Nanobody designs against an Actinomycetes NifU family protein

The starting design was a 126-residue nanobody (VHH) that had no reliably modelled position on its target, a NifU family protein from an Actinomycetes bacterium (possibly a single domain of it). All structures and changes in binding described here were predicted, and none was measured.

Target sequence: MSEQATLIEGNLTDLSTALAADGYRLSVADVSAHGLRLDIEALSDACPDCLVPPPVMETIVRAAIPDADRFTTIDITYPEAATTHG

Starting nanobody: QVQLQESGGGLVMTGGSLRLSCAVSGRNANDFTLAWFRQAPGKEREFVSGMRWSDDRTYSADSVKDRFTISRDKTKNTVYLQMNSLKPEDTAVYYCAAHPSEFKMIIPPDIFYDYWGQGTQVTVSS

In silico complex, binder last:
């Protein structure tokens, strides 16, 4: 795991805890100079309508990372068919 | 008009307890996820504890999870923060905040909360 990925995981601790409370696991899939890829995995008891829409989730992620403007792309992979609201 | 009104702050000795209240008016609190935030002098406002009113799901920040408990009284349309074993580092202005239940997730960043109370000062002395 790169040093950058570790720092990003640290920034996302509160979001990860909030997602885990609803049965989701957040992980950093890749960090590059201007790109960030995150995965959200549904666990066995995941709350199917508790996820916010991807644009809202991106805003939450950007709010958690101090220099998030350096990432021109933040790609967040949602688990299958999970609806954000419904 | 949705309004949030905090009360219960004050001065307390290290190791003491306080209970903050947040009365919700204008709409039924069932429409919201409610959270407590705090801001110490010179620091950014931080999430403390949140509750989804509809199913009573709660989540608290690691720094307070063993000492602070969020709860509600449906008949009073009110959310509480019970703070035990208080430490000087808990000194801050405490804010009650709400976002619509449309997003069921308890969202930590404060920029997502539409409604805010005025804040109540908690001061913990040695």
């Amino acid at each position: 795991m790169s040093e950058q990925a570790t720092l990003i995981e640290g920034n996302l601790t509160d979001l990860s805890t909030a997602l885990a409370a609803d049965g989701y696991r957040l992980s950093v899939a890749d960090v590059s100079a201007h790109g960030l890829r995150l995965d959200i995995e549904a666990l066995s008891d995941a709350c199917p309508d508790c996820l916010v829409p991807p644009p809202v989730m991106e805003t939450i992620v950007r709010a958690a990372i101090p220099d998030a403007d350096r990432f021109t792309t933040i790609d967040i992979t949602y688990p299958e068919a999970a609806t954000t609201h419904g | 008009q949705v309004q949030l009104q905090e009360s219960g702050g004050g001065l307390v000795m290290t190791g003491g307890s306080l209970r903050l209240s947040c009365a919700v008016s204008g709409r039924n609190a069932n429409d919201f996820t409610l959270a407590w935030f705090r801001q110490a002098p010179g620091k950014e406002r931080e999430f403390v504890s949140g509750m989804r009113w509809s199913d009573d799901r709660t989540y608290s920040a690691d720094s307070v999870k063993d000492r602070f408990t969020i709860s509600r009284d449906k008949t009073k349309n009110t959310v509480y923060l019970q703070m035990n074993s208080l430490k000087p580092e808990d000194t801050a202005v405490y804010y009650c905040a709400a976002h619509p239940s449309e997003f069921k997730m308890i969202i930590p960043p404060d920029i997502f909360y539409d409604y805010w109370g005025q804040g109540t000062q908690v001061t913990v002395s040695s």

Residues are numbered sequentially along each chain, not by an antibody scheme. Every swap was made on the nanobody, starting from the best design so far, the incumbent.

1. P109V replaced a CDR3 proline whose contacts in the unsettled starting model were unknown. The design was expected to be a stronger binder and became the incumbent. V109 lay against I60 and A63 on a target helix, a nonpolar patch that probably suited its small, branched side chain.

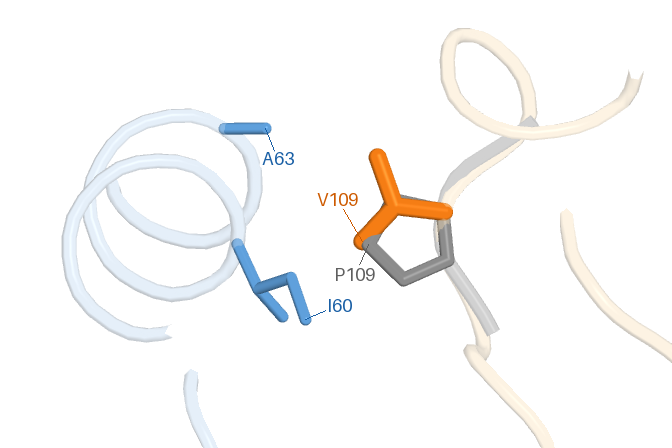
The P109V swap beside target I60 and A63, with the old side chain gray, the new one orange and target residues blue. The close-ups each come from a single predicted structure, whose polar contacts are dashed; the discussion ignores those that don't recur across predictions.

2. I106F enlarged a CDR3 residue that only grazed target A18. A much stronger binder was predicted, and the swap was kept. F106 itself merely brushed target A18 and D22, so any benefit was probably indirect. Nanobody Y59 gained a hydrogen bond to target D22 and nanobody M105 reached target M57, although packing was lost at target T17, D49 and V56.

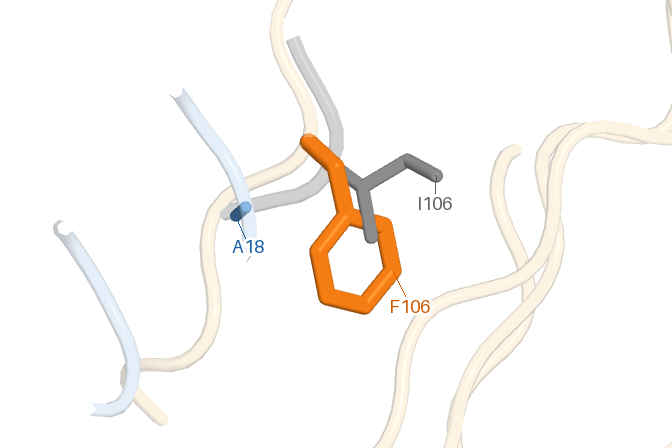
The I106F swap near target A18.

3. F103I removed a CDR3 ring that rested on target V52, P53 and V56, where a loop meets a helix. This design was expected to be a weaker binder and was dropped. I103 hardly reached V52, suggesting that isoleucine was too short to cover the patch. Nanobody Y59 also lost its hold on target A21 and D22.

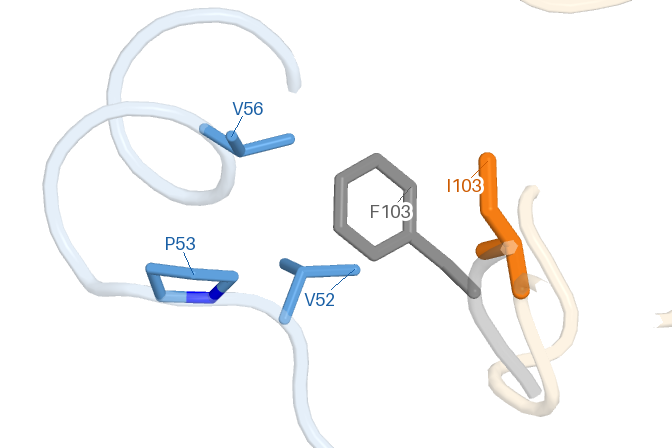
The F103I swap with target V52, P53 and V56.

4. R57K changed a CDR2 arginine that packed against target A21, hydrogen-bonded to its backbone and formed a salt bridge with target D22. The prediction was for a much weaker binder, so the incumbent stayed. K57 retained only the backbone bond, while nanobody Y59 left target A21 and D22 and framework F47 left target D14. The cost may have come from this wider rearrangement more than from lysine itself.

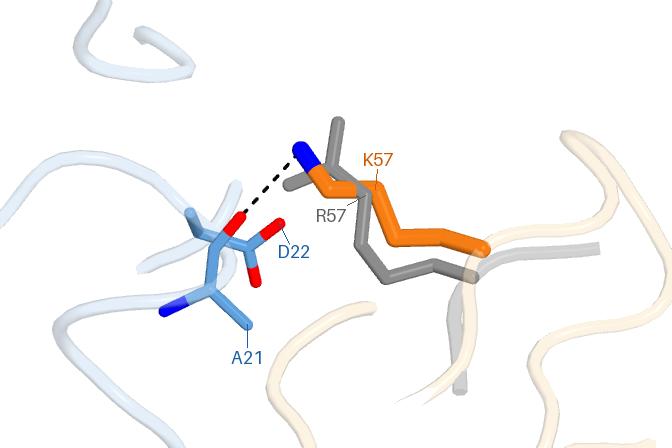
The R57K swap beside target A21 and D22.

5. R57K was combined with F103Y and K104R. In the incumbent, R57 held target A21 and D22, F103 covered target V52, P53 and V56, and CDR3's K104 touched target C47 and C50 while pairing with D49. An equally strong binder was expected, and none of the swaps was kept. K57 made the D22 salt bridge this time, Y103 covered the same patch, and R104 retained D49 and C50. The effect of lysine at 57 apparently depended on its neighbors.

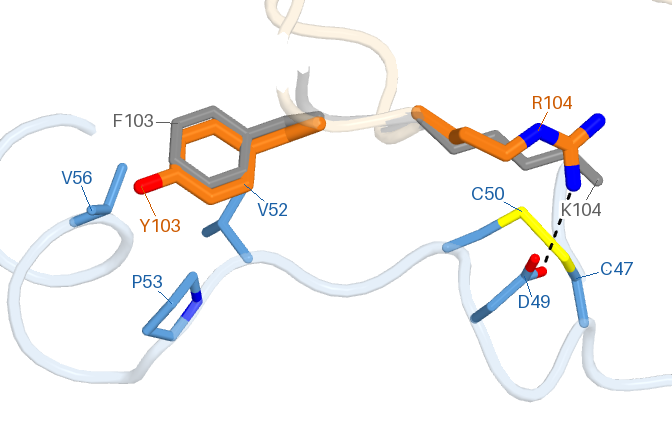
The F103Y and K104R swaps with target C47, D49, C50, V52, P53 and V56.

6. R52H and R57S in CDR2 came with P108R and I111T in CDR3. Both arginines had formed salt bridges with target D22, P108 had rested on target D14 and L15, and I111 on target A63. The design was expected to be a far weaker binder and was discarded. It had no dependable placement. Losing both charge pairs while making two nonpolar contacts polar was a plausible cause, but no single swap could be blamed.

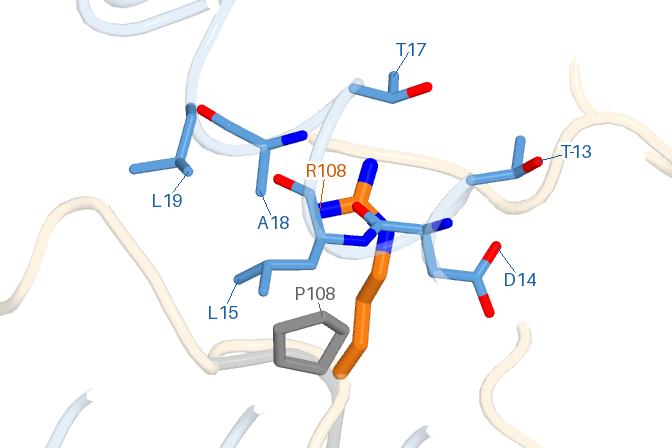
The P108R swap, overlaid on the earlier design's pose, with target T13, D14, L15, T17, A18 and L19.

7. F103Y alone added a hydroxyl to the ring lying on target V52, P53 and V56. A much weaker binder was expected, leaving the incumbent in place. Y103 touched the same three residues, but nanobody F47 lost target D14 and nanobody Y59 lost target A21 and D22. The local contacts did not explain the drop, particularly as design 5 had tolerated this tyrosine.

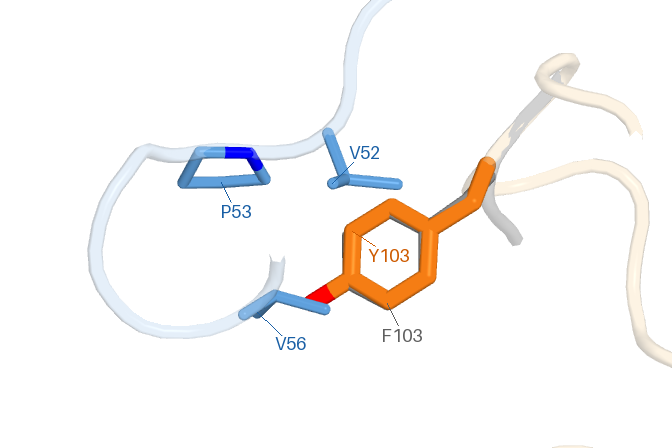
The F103Y swap against target V52, P53 and V56.

8. N28D, R57K, Y59I and F112E were made together. N28 in CDR1 had no lasting target contact. In CDR2, R57 and Y59 both engaged target A21 and D22, with Y59 also on A18, and in CDR3, F112 lay on target T59 and I60. The combination was expected to be a stronger binder and became the incumbent. D28 stayed clear of the target, K57 kept all the arginine's contacts, I59 rested on A18 and E112 on target V56. Nanobody M105 gained a backbone-to-backbone hydrogen bond with target C50, and nanobody F106 settled onto A18 and A21. This closer fit may have helped, though no swap could be credited alone.

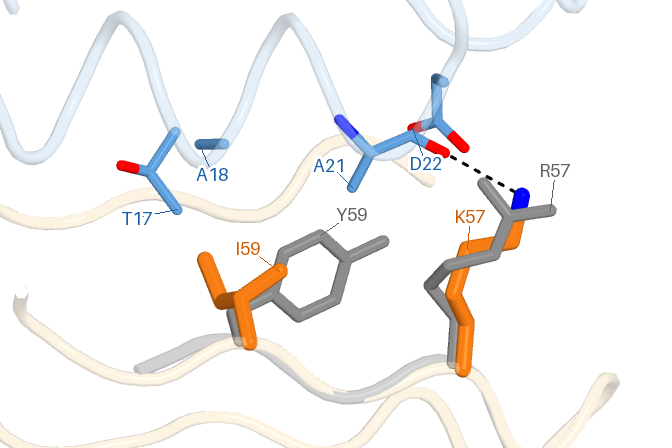
The Y59I and R57K swaps with target T17, A18, A21 and D22.

9. E112P put proline in place of the glutamate touching target V56. The result was expected to be a far weaker binder and was not kept. The model no longer settled on a placement. Proline restricts the backbone and lacks an amide hydrogen, so it may have distorted CDR3.

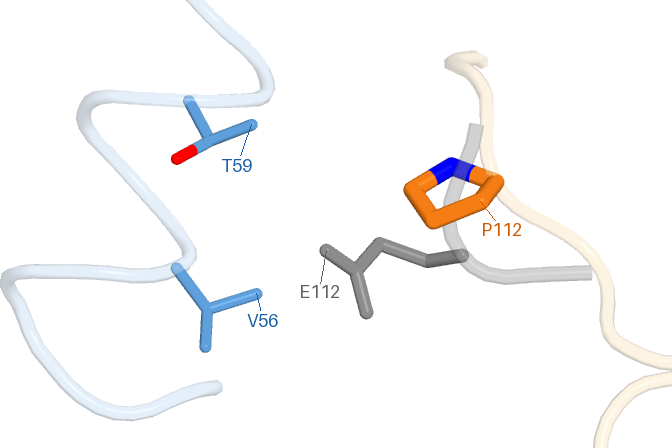
The E112P swap, overlaid on the earlier design's pose, near target V56 and T59.

10. I59A, F106P and I107V shrank three nonpolar side chains. I59 had touched target A18, F106 target A18 and A21, and CDR3's I107 target I60. Again a much weaker binder was predicted, and the incumbent stood. No reliable arrangement emerged. Thinner packing on both target helices, the new proline, or the two together could have been responsible.

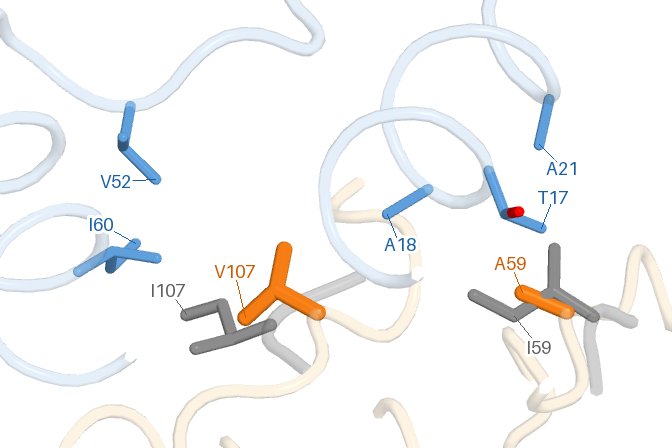
The I107V and I59A swaps, overlaid on the earlier design's pose, with target T17, A18, A21, V52 and I60.

11. H99D changed a CDR3 residue with no persistent target contact, while F106I and E112F restored two starting residues. F106 had lain on target A18 and A21, and E112 on target V56. This design was expected to be a stronger binder and took over as the incumbent. F112 spread across target V56, T59 and I60, whereas I106 only skimmed A18 and D99 made no steady contact. Nanobody K57 lost its salt bridge, and nanobody M105 lost its bond to target C50 and its contact with target M57. The ring's coverage of a largely nonpolar helix face may have outweighed these losses, but it was not tested alone.

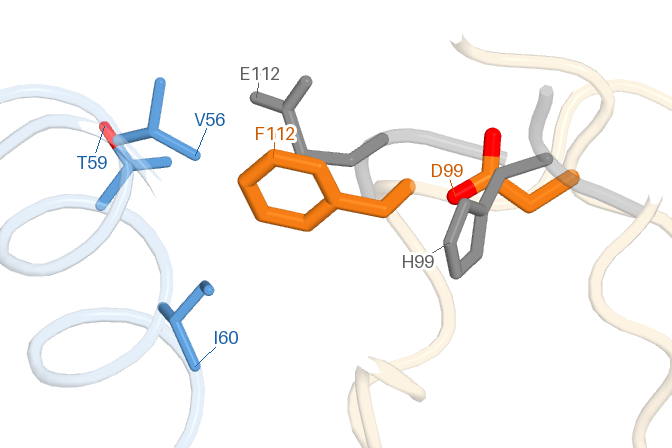
The E112F and H99D swaps, shown with target V56, T59 and I60.

12. K104R exchanged the lysine that paired with target D49 and touched target C50 for another positive residue. The design was expected to be neither a stronger nor a weaker binder, and lysine stayed. R104 made the same contacts, consistent with either side chain serving at this target loop.

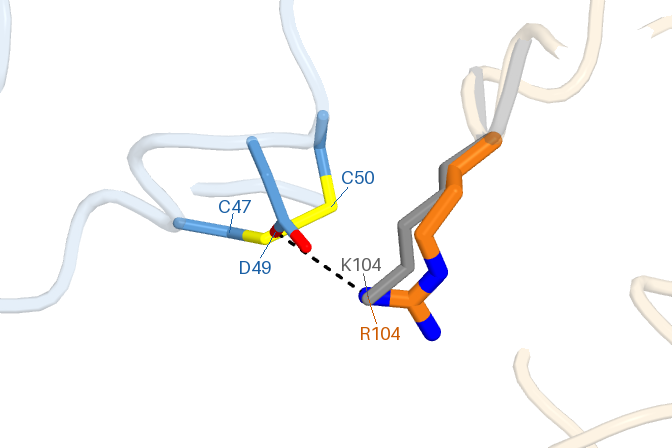
The K104R swap beside target C47, D49 and C50.

13. K104V removed the charge from that same contact with target D49 and C50. Predicted binding was about the same, so the incumbent remained. V104 still touched C50 but could not form the salt bridge, which suggested that the charge pair contributed little.

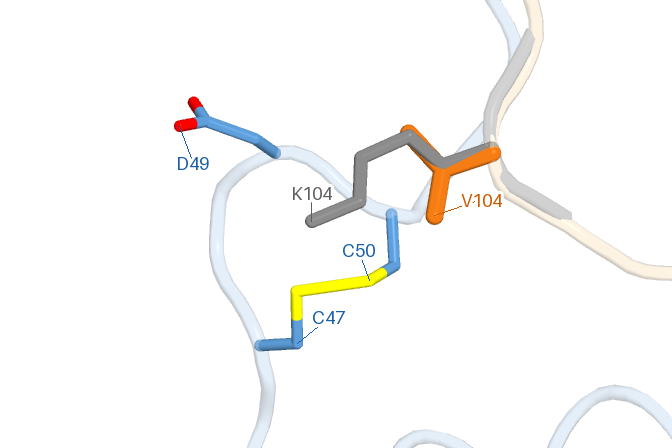
The K104V swap beside target C47, D49 and C50.

14. R52A, K57M and V109Y came together. R52 had paired with target D22, K57 had packed on target A21 and bonded to its backbone, and V109 had sat on target I60 and A63. A far weaker binder was expected, and all three were rejected. A52 lost steady contact and M57 kept only its packing. Y109 added target L15 and A64, with a hydrogen bond to the L15 backbone, while nanobody F112 left target V56. The lost CDR2 polar contacts may have been decisive, though crowding by the tyrosine was also possible.

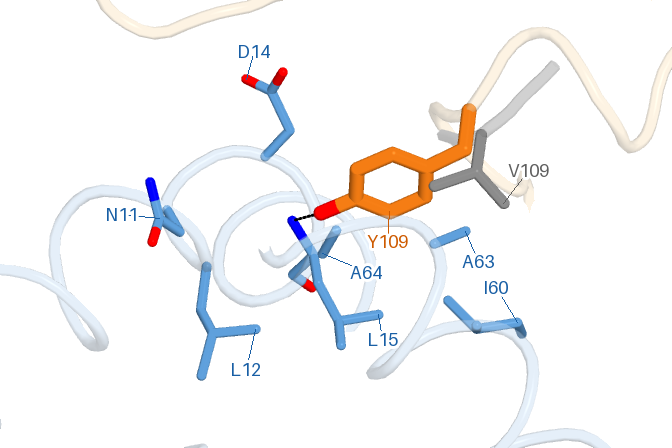
The V109Y swap among target N11, L12, D14, L15, I60, A63 and A64.

15. M105W, V109I and F112L resized three CDR3 side chains. M105 had touched target L19 and V52, V109 target I60 and A63, and F112 target V56, T59 and I60. The design was expected to be a much weaker binder and was set aside. W105 reached widely across target L15, A18, L19, V52, M57 and I60 and bonded to the A18 backbone. However, I109 shifted to target A64, L112 kept only I60, and nanobody K104 lost its salt bridge. The bulky tryptophan may have pushed its neighbors out of place, though the other swaps could also have contributed.

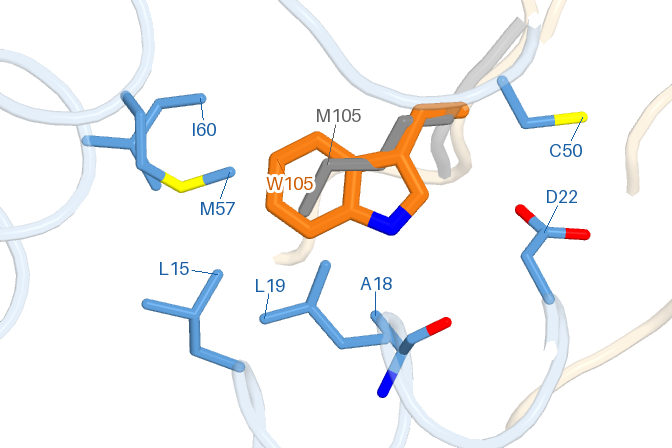
The M105W swap among target L15, A18, L19, D22, C50, M57 and I60.

16. K104W, M105F, I107T and P108L altered a stretch of CDR3. K104 had contacted target D49 and C50, M105 target L19 and V52, I107 target I60, and P108 target D14 and A18. The prediction was a far weaker binder, and the incumbent was retained. The design had no trustworthy placement. Added bulk, a polar group against I60 and the loss of proline's rigidity were all possible causes.

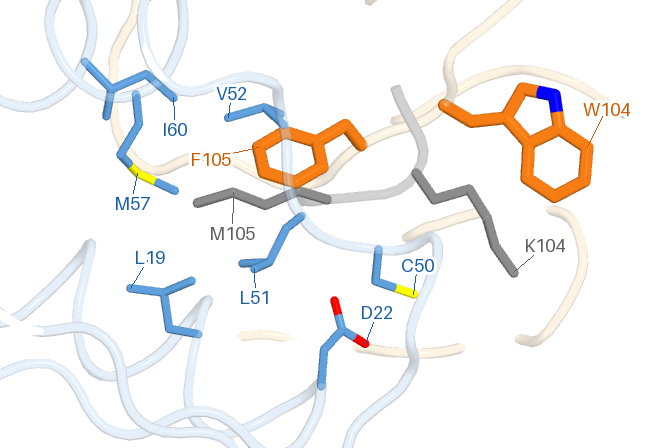
The M105F and K104W swaps, overlaid on the earlier design's pose, with target L19, D22, C50, L51, V52, M57 and I60.

Design 11 was the best overall, differing from the start by N28D, R57K, Y59I, H99D and P109V. It had a confidently modelled interface and was expected to be a much stronger binder than the starting nanobody.

Final nanobody: QVQLQESGGGLVMTGGSLRLSCAVSGRDANDFTLAWFRQAPGKEREFVSGMRWSDDKTISADSVKDRFTISRDKTKNTVYLQMNSLKPEDTAVYYCAADPSEFKMIIPVDIFYDYWGQGTQVTVSS

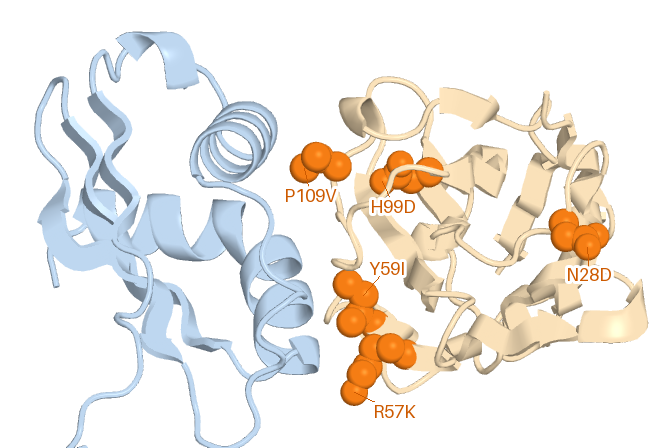
The whole final complex, with the target pale blue, the nanobody pale orange and side chains that differ from the start as orange spheres.

The predictions favored a nonpolar CDR3 laid across two target helices and an adjoining loop. The best-supported choices, from single swaps, were phenylalanine at nanobody 103, over target V52, P53 and V56, and valine at 109, on target I60 and A63. The favored design also placed flexible M105 on target L19 and V52, I107 on target I60, P108 on target D14 and A18, and aromatic F112 on target V56, T59 and I60.

Beside this core, the models favored positive side chains in CDR2, with R52 pairing with target D22 and lysine or arginine at 57 bonding to the target A21 backbone. Nanobody I59 covered target T17 and A18, and framework F47 met target D14. Position 104 accepted lysine, arginine or valine, and the preference at 106 seemed to depend on the other swaps present.

The predictions argued against isoleucine or a lone tyrosine swap at 103, and against proline at 112. They also disfavored designs that removed both CDR2 charges, shrank several packing residues at once, or put large rings at 105 or 109, although those changes were only tried in combination. Extra contacts at one residue did not ensure stronger predicted binding when others around it were lost.